Design review of a minibinder against a Parabacteroides adhesin head domain

The target was a putative auto-transporter adhesin head GIN domain-containing protein from Parabacteroides, possibly a single domain of it. Its site combined glycine-rich loops, aspartate-bearing strands and a hydrophobic helical patch.

Target sequence: MRTRMMALFALIAFCVMPIEAKKVKGNGDIITKEISVRDYSAIKVGSTAMGYSDSWFSLFSRGGNPSYVFGYTQGESASLRITIDENLYPYINVQVKNEELSISTENGTQLSPTRFKIEGTSKKLEKIQMSGCMDFVLRSALSGDDLEIIATRGSDVKMEQPINVSNCIIEATSGSDIIFNDLTTRIIRGRASGGSDLKLTGKAENGEYSASGGSDIKAYDLILNQLECSASGGSDIYTHVTDYIKASASGGSDVHYKGSARSDTSTSGGSDIIKEGN

Starting binder, 94 residues in three helices: DAEEELEEFLKFVIRKKKEAEEFKKSKPSEEEIKEKKKEVKENYKILFRLAFQAESLAKDEEQKEKIEKIVEEAEKELEEILKILKKAEKAARQ

Structure prediction before any mutation:
């Protein structure tokens, strides 16, 4: 009777104890897995506990963490390949639901891969959402109607190939950066906050920029017809506009613009809006 | 303990803000300011790696709320450093 009561009490206590996180170091035996996936038009890389460290000081000595990359190619069919240490692959969750490819790590785990990359292909891509330790890189030209990019919590998105879309919405927050090397669109809306940067090259008809919290929008090389923009909280916007610009700057922020546009400007709090030429 | 690492990192960022004020007073070049901005950007990345580690170990909602407050405060301090660097940059362009 006492033995059964002690066992039952111990079982109950065990069942309510929180689960401790697992730390798993890559074994260095690199594999590549090809994963059969349904076609997808959205990518979401979420909570990935990669590159764990016993002390935050060690992150300085490495010259930054290893960069883990999702490389994307627009092609004729859907595919997915994951390259990672053999012993870490079982902790990677991959799902396609409602045309959204989702990649995450198993809850309660912290992984330390020696190598980690993902290569994805699909017929179209309309949404990219990056959070955590992984960066996104466009590996091919991209065409489509709508494109939305969200980069947050220290993730970067590098769109280094030509892009032709009708509407482009991008947001970088919490120390994240988004780079476009050759964007053609009608409408661009760009927001940068929390120490994030946008670097934009190409052309568009109409734009809306917002920079705050020590962020920069570097878009001298993206030629717009019309722009409405605001900079606040020690942020900078650099832009080139041909027809019309409405700009506001506050909180020690600056807007630098060039081109032939007529302008409506408003400044406060030690901010400047400066025309840098035509 | 991941929460403790976050608290130590917050103290480190607060010291960096004080150092940024002295850095501004030294009238640094635009290139020196650019390098300092890179350091702040790396500190954002470190912050969120620590935040994720702490979040993965949080045992209840009370601990999650405490972690969130520490992260928010550290973010605020990093933004203040960027504002200090912006003032130094404006002075350097004169």
């Amino acid at each position: 009777m006492r033995t059964r009561m002690m066992a039952l009490f111990a079982l109950i206590a065990f069942c309510v104890m929180p689960i401790e996180a697992k730390k798993v170091k890559g074994n260095g035996d690199i594999i590549t897995k090809e994963i059969s996936v349904r076609d997808y038009s959205a990518i979401k890389v979420g909570s990935t506990a990669m590159g764990y460290s016993d002390s935050w000081f060690s992150l300085f000595s490495r010259g930054g963490n290893p960069s883990y990359v999702f490389g994307y190619t627009q092609g004729e069919s859907a595919s997915l390949r994951i390259t990672i240490d053999e012993n870490l692959y079982p902790y990677i969750n991959v799902q396609v639901k409602n045309e959204e490819l989702s990649i995450s790590t198993e809850n309660g785990t912290q992984l330390s891969p020696t190598r980690f990359k993902i290569e994805g292909t699909s017929k179209k891509l309309e949404k990219i959402q990056m959070s955590g330790c992984m960066d996104f890189v466009l590996r091919s030209a991209l065409s489509g109607d709508d494109l939305e990019i969200i980069a947050t919590r220290g993730s970067d998105v590098k769109m280094e190939q030509p892009i032709n879309v009708s509407n482009c919405i991008i947001e970088a927050t919490s120390g994240s950066d988004i780079i476009f090397n050759d964007l053609t669109t009608r409408i661009i809306r760009g927001r940068a906050s929390g120490g994030s940067d946008l670097k934009l090259t190409g052309k568009a008809e109409n734009g809306e920029y917002s920079a705050s919290g020590g962020s920069d929008i570097k878009a001298y090389d993206l030629i717009l017809n019309q722009l409405e923009c605001s900079a606040s909280g020690g942020s900078d916007i650099y832009t080139h506009v041909t027809d019309y610009i409405k700009a506001s700057a506050s909180g020690g922020s600056d807007v630098h613009y060039k081109g032939s546009a007529r302008s409506d400007t408003s400044t406060s709090g030690g901010s400047d809006i400066i025309k840098e030429g035509n | 303990d991941a929460e403790e690492e976050l608290e130590e990192f917050l103290k480190f960022v607060i010291r960096k803000k004080k150092e940024a004020e002295e850095f501004k007073k030294s009238k640094p070049s635009e290139e020196e300011i650019k390098e300092k901005k890179k350091e702040v950007k790396e500190n954002y990345k470190i912050l969120f790696r620590l935040a994720f580690q702490a979040e993965s170990l949080a045992k209840d909602e009370e601990q999650k709320e405490k972690i969130e407050k520490i992260v928010e405060e550290a973010e605020k301090e990093l933004e203040e450093i960027l504002k200090i660097l912006k003032k130094a940059e404006k002075a350097a362009r004169q």

Every structure and effect described here was computed, not measured. Swapped residues are always the binder's, and their contact partners the target's.

1. The first trial changed glutamate 8 to leucine and lysine 41 to arginine. Glu8 had grazed Trp56, while Lys41 had reached Asp177, Asp197 and Gly195. This binder was predicted to underperform the parent sequence. Arg41 kept the salt bridges but no longer rested against Gly195, and Leu8 remained peripheral, leaving the decline largely unexplained.

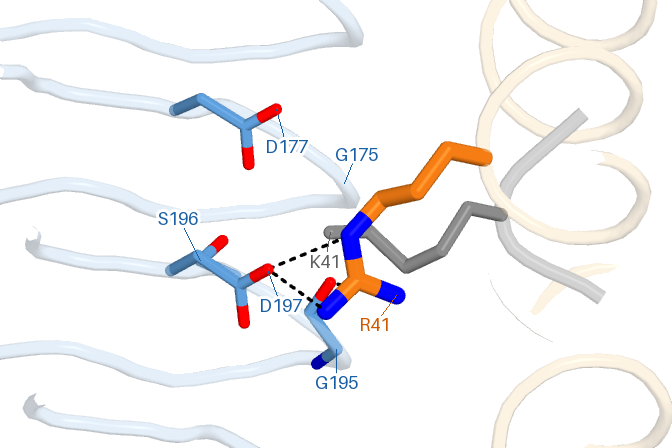
Lysine 41 to arginine near target Asp177 and Asp197, with the old side chain gray, the new orange and target residues blue. Throughout, dashed lines are the polar contacts of just the one model drawn; the description keeps to bonds found in a majority of the models.

2. Next came leucine 50 to tyrosine, phenylalanine 52 to isoleucine and lysine 86 to proline. Leu50 had touched Trp56, Phe52 had met Ser47 and Thr48, and Lys86 had paired with Asp236 and Asp254. With these introduced, predicted affinity fell sharply. Tyr50 added Ser55, and Ile52 moved to Ala49 and Gly132. Pro86 lost the salt bridges and may also have strained its helix.

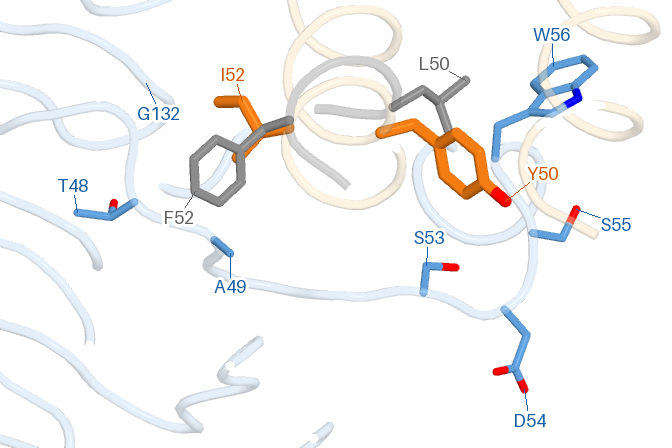
Phenylalanine 52 to isoleucine and leucine 50 to tyrosine, near target Ala49, Trp56 and Gly132.

3. Lysine 11 to glutamate and glutamate 42 to lysine replaced residues without lasting target contacts. The modelled effect on binding was favorable, and both swaps entered the parent sequence. Lys42 met Gly63, while Glu11 stayed clear. Positive charge facing an acidic target may have helped, though neither swap was tested alone.

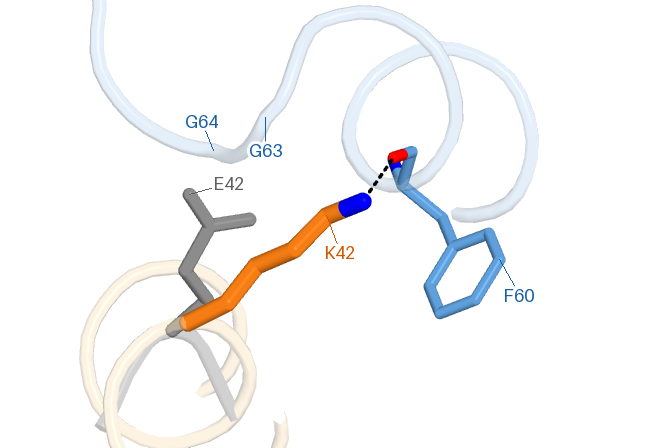
Glutamate 42 to lysine, near target Phe60 and Gly63.

4. Glutamate 5 to glycine accompanied glutamine 53 to methionine. The old residues had hydrogen-bonded to the backbones of Trp56 and Ser53, respectively. If tested, this variant would be expected to trail the parent sequence by far. Met53 lay against Tyr52 and Trp56, but both bonds disappeared, a plausible cost. Glycine may also have loosened the first helix.

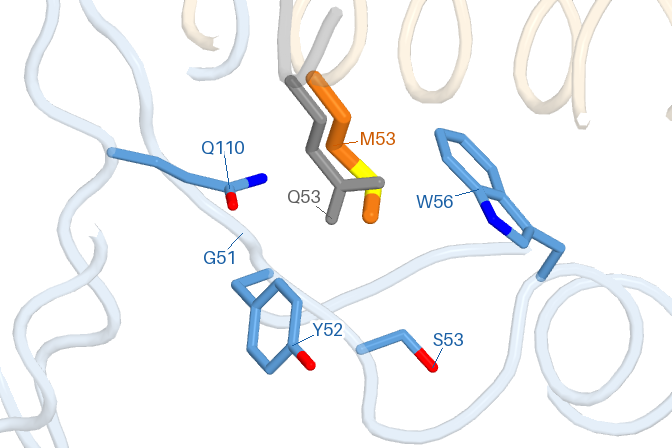
Glutamine 53 to methionine, near target Tyr52 and Trp56.

5. This trial combined phenylalanine 48 to aspartate, phenylalanine 52 to tyrosine and lysine 86 to arginine. Both rings had leaned on Arg153, and Lys86 had paired with Asp236 and Asp254. The changes greatly decreased the binder's predicted affinity. Asp48 paired with Arg153, Tyr52 bonded to Thr105, and Arg86 bridged Asp216 and Asp236. However, the binder shifted and its Tyr44 left Gly194 and Gly195, suggesting that new polar contacts could not replace lost packing.

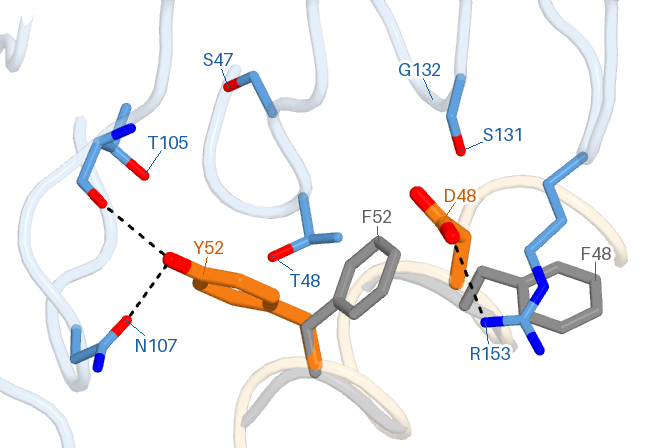
Phenylalanine 52 to tyrosine and phenylalanine 48 to aspartate near target Thr105 and Arg153, with the old binder overlaid on the new pose.

6. The swaps were phenylalanine 12 to tyrosine, arginine 49 to lysine and phenylalanine 52 to isoleucine. Phe12 had touched Trp56 and Phe60; Arg49, Leu59, Pro66 and Cys133; and Phe52, the surface around Gly132. As a result, computed affinity was neither clearly gained nor lost. Tyr12 kept its partners, Lys49 retained Leu59 and Cys133, and Ile52 met Ala49 and Gly132, so similar chemistry apparently sufficed. The parent sequence stayed.

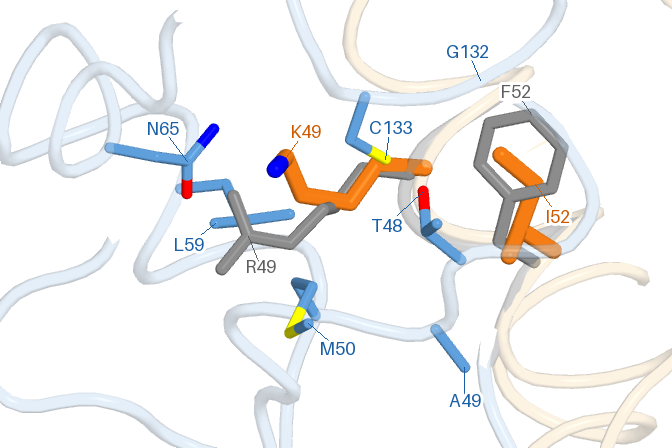
Arginine 49 to lysine and phenylalanine 52 to isoleucine, near target Leu59, Gly132 and Cys133.

7. Glutamate 5 to leucine came with lysine 64 to glutamate and glutamate 75 to lysine. Glu5 had bonded to the Trp56 backbone and Glu75 to Ser174, while Lys64 had no regular partner. The resulting binder fell far short of the parent sequence in modelled binding. Leu5 touched Asp54, Glu64 stayed clear, and Lys75 only brushed Ser174. Either lost hydrogen bond could have mattered.

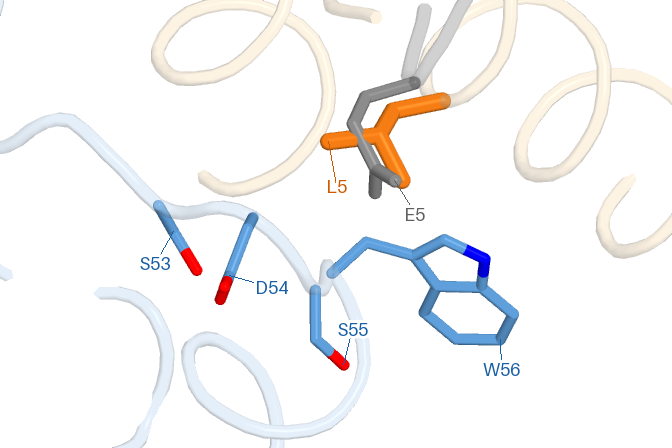
Glutamate 5 to leucine, near target Asp54 and Trp56.

8. This trial changed phenylalanine 12 to methionine, lysine 42 to histidine and glutamate 79 to glutamine. Phe12 had covered Trp56 and Phe60, Lys42 had met Gly63, and Glu79 had touched Gly213. With these in place, predicted affinity dropped steeply. Met12 kept only Trp56, His42 met Phe60, and Gln79 moved to Gly233. Binder Glu5 and Lys45 lost bonds to the target backbone, so the harm may have been partly indirect.

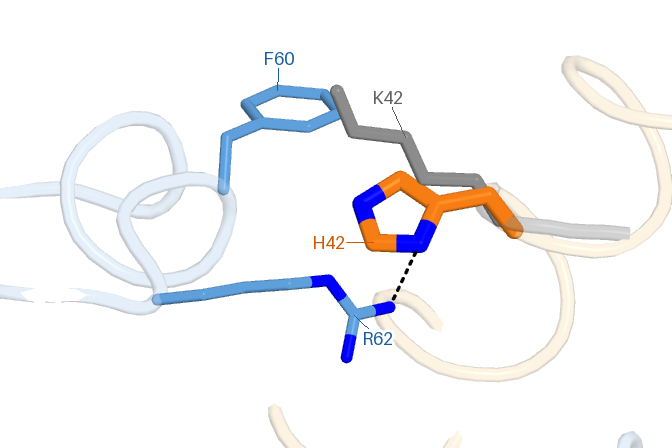
Lysine 42 to histidine near target Phe60 and Arg62, with the old binder overlaid on the new pose.

9. Phenylalanine 48 to tryptophan joined leucine 50 to valine and glutamine 53 to proline. Phe48 had touched Arg153 and Ser174; Leu50, Trp56 and Leu59; and Gln53, Tyr52 and Ser53. The prediction for binding was favorable, and all were carried forward. Trp48 preserved the packing and bonded to the Ser174 backbone, Val50 kept Trp56, and Pro53 met Gln110. Tryptophan's ring NH, which phenylalanine lacks, offered one possible explanation.

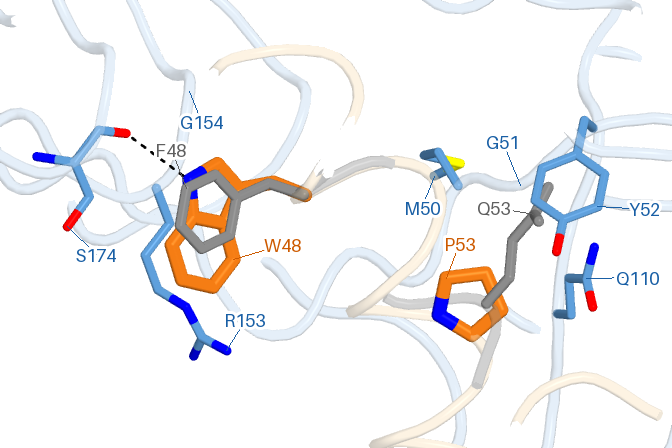
Phenylalanine 48 to tryptophan and glutamine 53 to proline, near target Gln110, Arg153 and Ser174.

10. Next were isoleucine 46 to valine, arginine 49 to lysine and phenylalanine 52 to leucine. Ile46 had touched Leu59 and Phe60, Arg49 had bonded to Met50, Gly51 and Asn65, and Phe52 had covered Gly132, Cys133 and Arg153. In a test, this variant would be expected to finish about level with the parent sequence, which was retained. Val46 and Leu52 kept the same partners, and Lys49 bonded to Asn65 and Pro66, probably an even exchange.

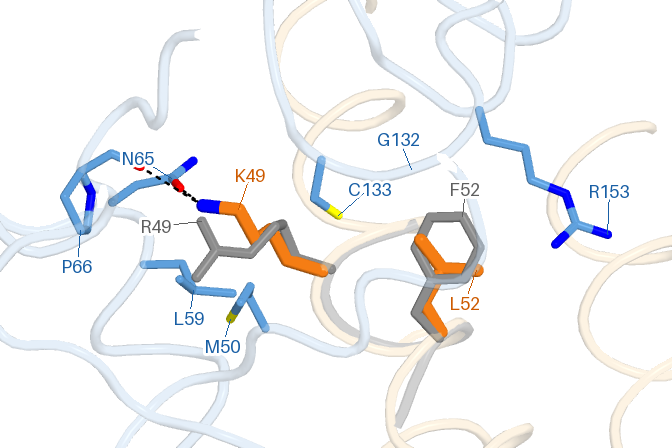
Arginine 49 to lysine and phenylalanine 52 to leucine, near target Asn65, Pro66 and Cys133.

11. The swaps were phenylalanine 12 to serine, tyrosine 44 to phenylalanine and phenylalanine 52 to aspartate. Phe12 had met Trp56 and Phe60, Tyr44 had spanned Ser174, Gly175, Gly194 and Gly195, and Phe52 had adjoined Arg153. These changes hardly altered the binder's computed affinity and were not kept. Ser12 retained Trp56, and Phe44 covered the same loops, suggesting the hydroxyl was dispensable. An Asp52 salt bridge to Arg153 perhaps offset lost packing.

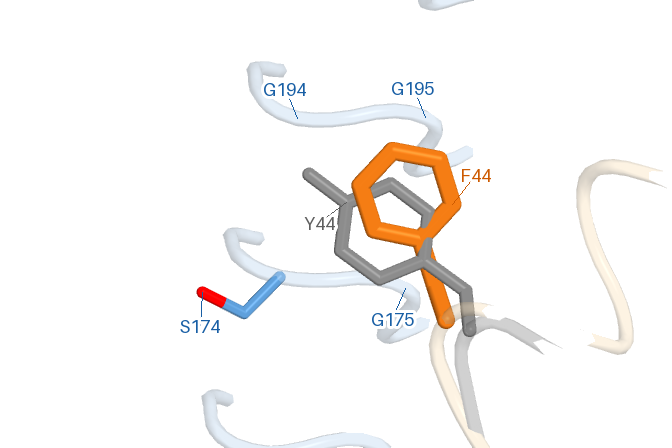
Tyrosine 44 to phenylalanine, near target Gly175, Gly194 and Gly195.

12. Glutamate 8 to isoleucine accompanied lysine 45 to glutamate and phenylalanine 52 to leucine. Glu8 had skimmed Trp56, Lys45 had bridged Asp156 and Asp177, and Phe52 had covered Gly132, Cys133 and Arg153. No clear gain or loss of predicted affinity resulted, so the parent sequence stood. Ile8 settled against Trp56, Glu45 bonded to Asn65, and Leu52 kept Gly132. Binder Lys41 took over Asp177, possibly cushioning the charge reversal.

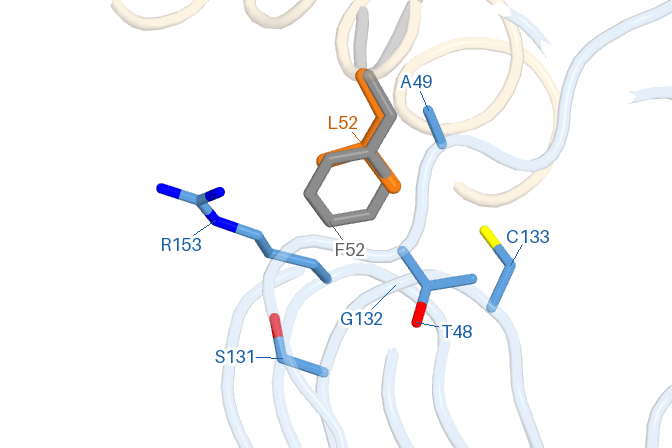
Phenylalanine 52 to leucine, near target Gly132, Cys133 and Arg153.

13. This trial combined lysine 37 to isoleucine, tyrosine 44 to glutamine and phenylalanine 52 to glycine. Lys37 had paired with Asp216, Tyr44 had covered the glycine loops, and Phe52 had adjoined Arg153. This binder was predicted to underperform the parent sequence by a wide margin. All three positions lost most or all contact, and the binder shifted, taking its Phe9 and Phe12 off Trp56. Too much support was probably removed at once.

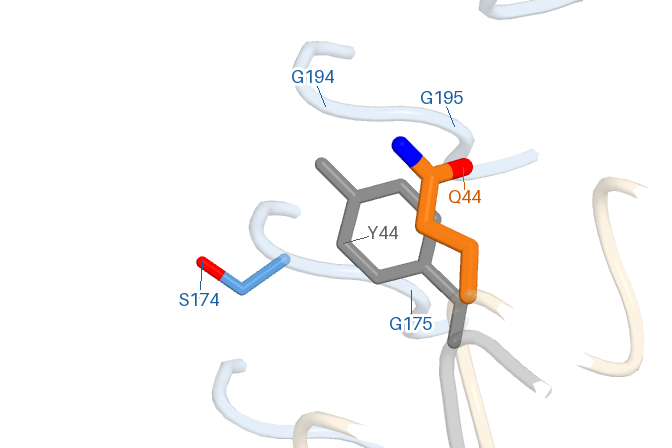
Tyrosine 44 to glutamine, near target Gly194 and Gly195.

14. Glutamate 5 to lysine, lysine 41 to aspartate and lysine 90 to glutamate each reversed a charge. Glu5 had touched Tyr52, Ser55 and Trp56; Lys41 had bridged Asp197 and Asp216; and Lys90, Asp254 and Asp272. With these introduced, modelled affinity fell. Lys5 kept only a bond from its backbone to Trp56, Asp41 disengaged, and Glu90 sat near Asp254. Lost salt bridges and repulsion were likely contributors.

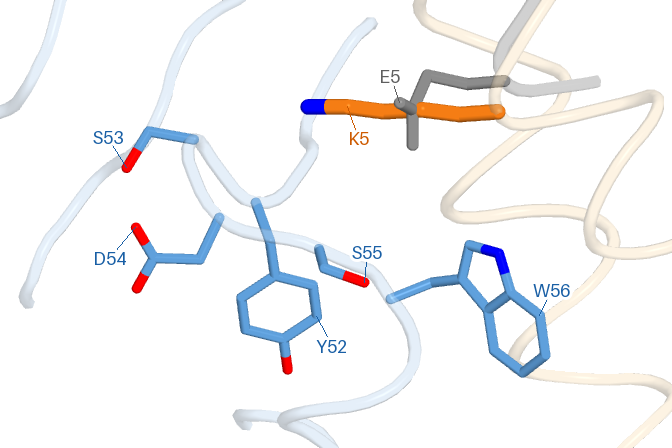
Glutamate 5 to lysine, near target Tyr52, Ser55 and Trp56.

15. Lysine 45 to glutamine came with glutamate 75 to tyrosine. Lys45 had bridged Asp156 and Asp177, and Glu75 had bonded to Ser174. The computed effect on binding was strongly unfavorable. Gln45 lost the bridges, and although Tyr75 still bonded to Ser174, binder Tyr44 and Trp48 lost their bonds to the target backbone. Since trial 12 had tolerated losing Lys45, crowding by Tyr75 was a reasonable suspect.

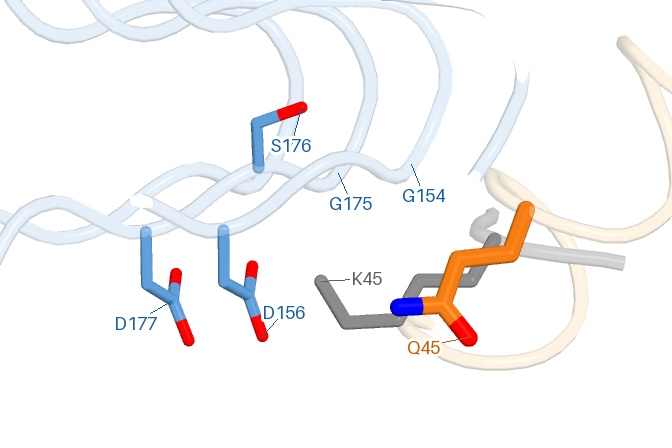
Lysine 45 to glutamine, near target Asp156 and Asp177.

16. The swaps were phenylalanine 52 to leucine, serine 56 to alanine and lysine 83 to tyrosine. Phe52 had covered Gly132, Cys133 and Arg153, Ser56 had bonded to Gly108 and Thr109, and Lys83 had touched Gly233. If tested, this variant would be expected to beat the parent sequence, and it was adopted. Leu52 nestled against Ser47, Thr48, Ala49 and Gly132, Ala56 made only glancing contact, and Tyr83 lay on Gly234. Earlier combinations containing Leu52 had been neutral, so alanine's helix preference or tyrosine's packing may have contributed.

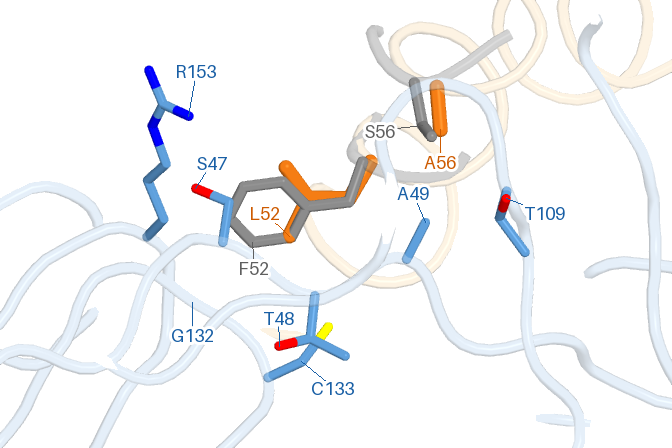
Phenylalanine 52 to leucine and serine 56 to alanine, near target Ala49, Thr109 and Gly132.

The best design carried the swaps from trials 3, 9 and 16. Its interface was modelled with confidence, and its predicted binding far exceeded that of the starting binder.

Final sequence: DAEEELEEFLEFVIRKKKEAEEFKKSKPSEEEIKEKKKEVKKNYKILWRVALPAEALAKDEEQKEKIEKIVEEAEKELEEILYILKKAEKAARQ

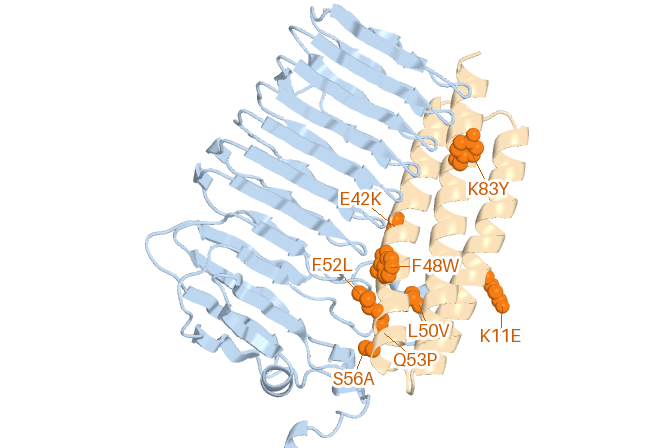
The final complex, with the target pale blue, the binder pale orange and side chains differing from the start as orange spheres.

The predictions favored matching each part of the site, although no swap was tested alone. The target's aspartates suited lysines at binder positions 37, 41, 86 and 90, and less strictly at 45. Its glycine-rich loops, where the backbone lies exposed, suited flat rings: tyrosine or phenylalanine at binder position 44, tryptophan at 48 and possibly tyrosine at 83. Target Trp56, Leu59 and Phe60 were covered by the binder's hydrophobic Phe9, Phe12, Ile46 and Val50, with Lys42 alongside. Binder Glu5 and Glu75 supplied hydrogen bonds, and every trial replacing either fared worse.

Binder position 49 accepted arginine or lysine, and positions 12 and 52 tolerated varied side chains, with leucine at 52 in the best design. The predictions disfavored combinations that stripped the ring from binder position 44 or 48, put acids at 41 and 90, or placed glycine at 5 or 52. Proline depended on location: it was part of a predicted gain at binder position 53, but appeared best avoided at 86.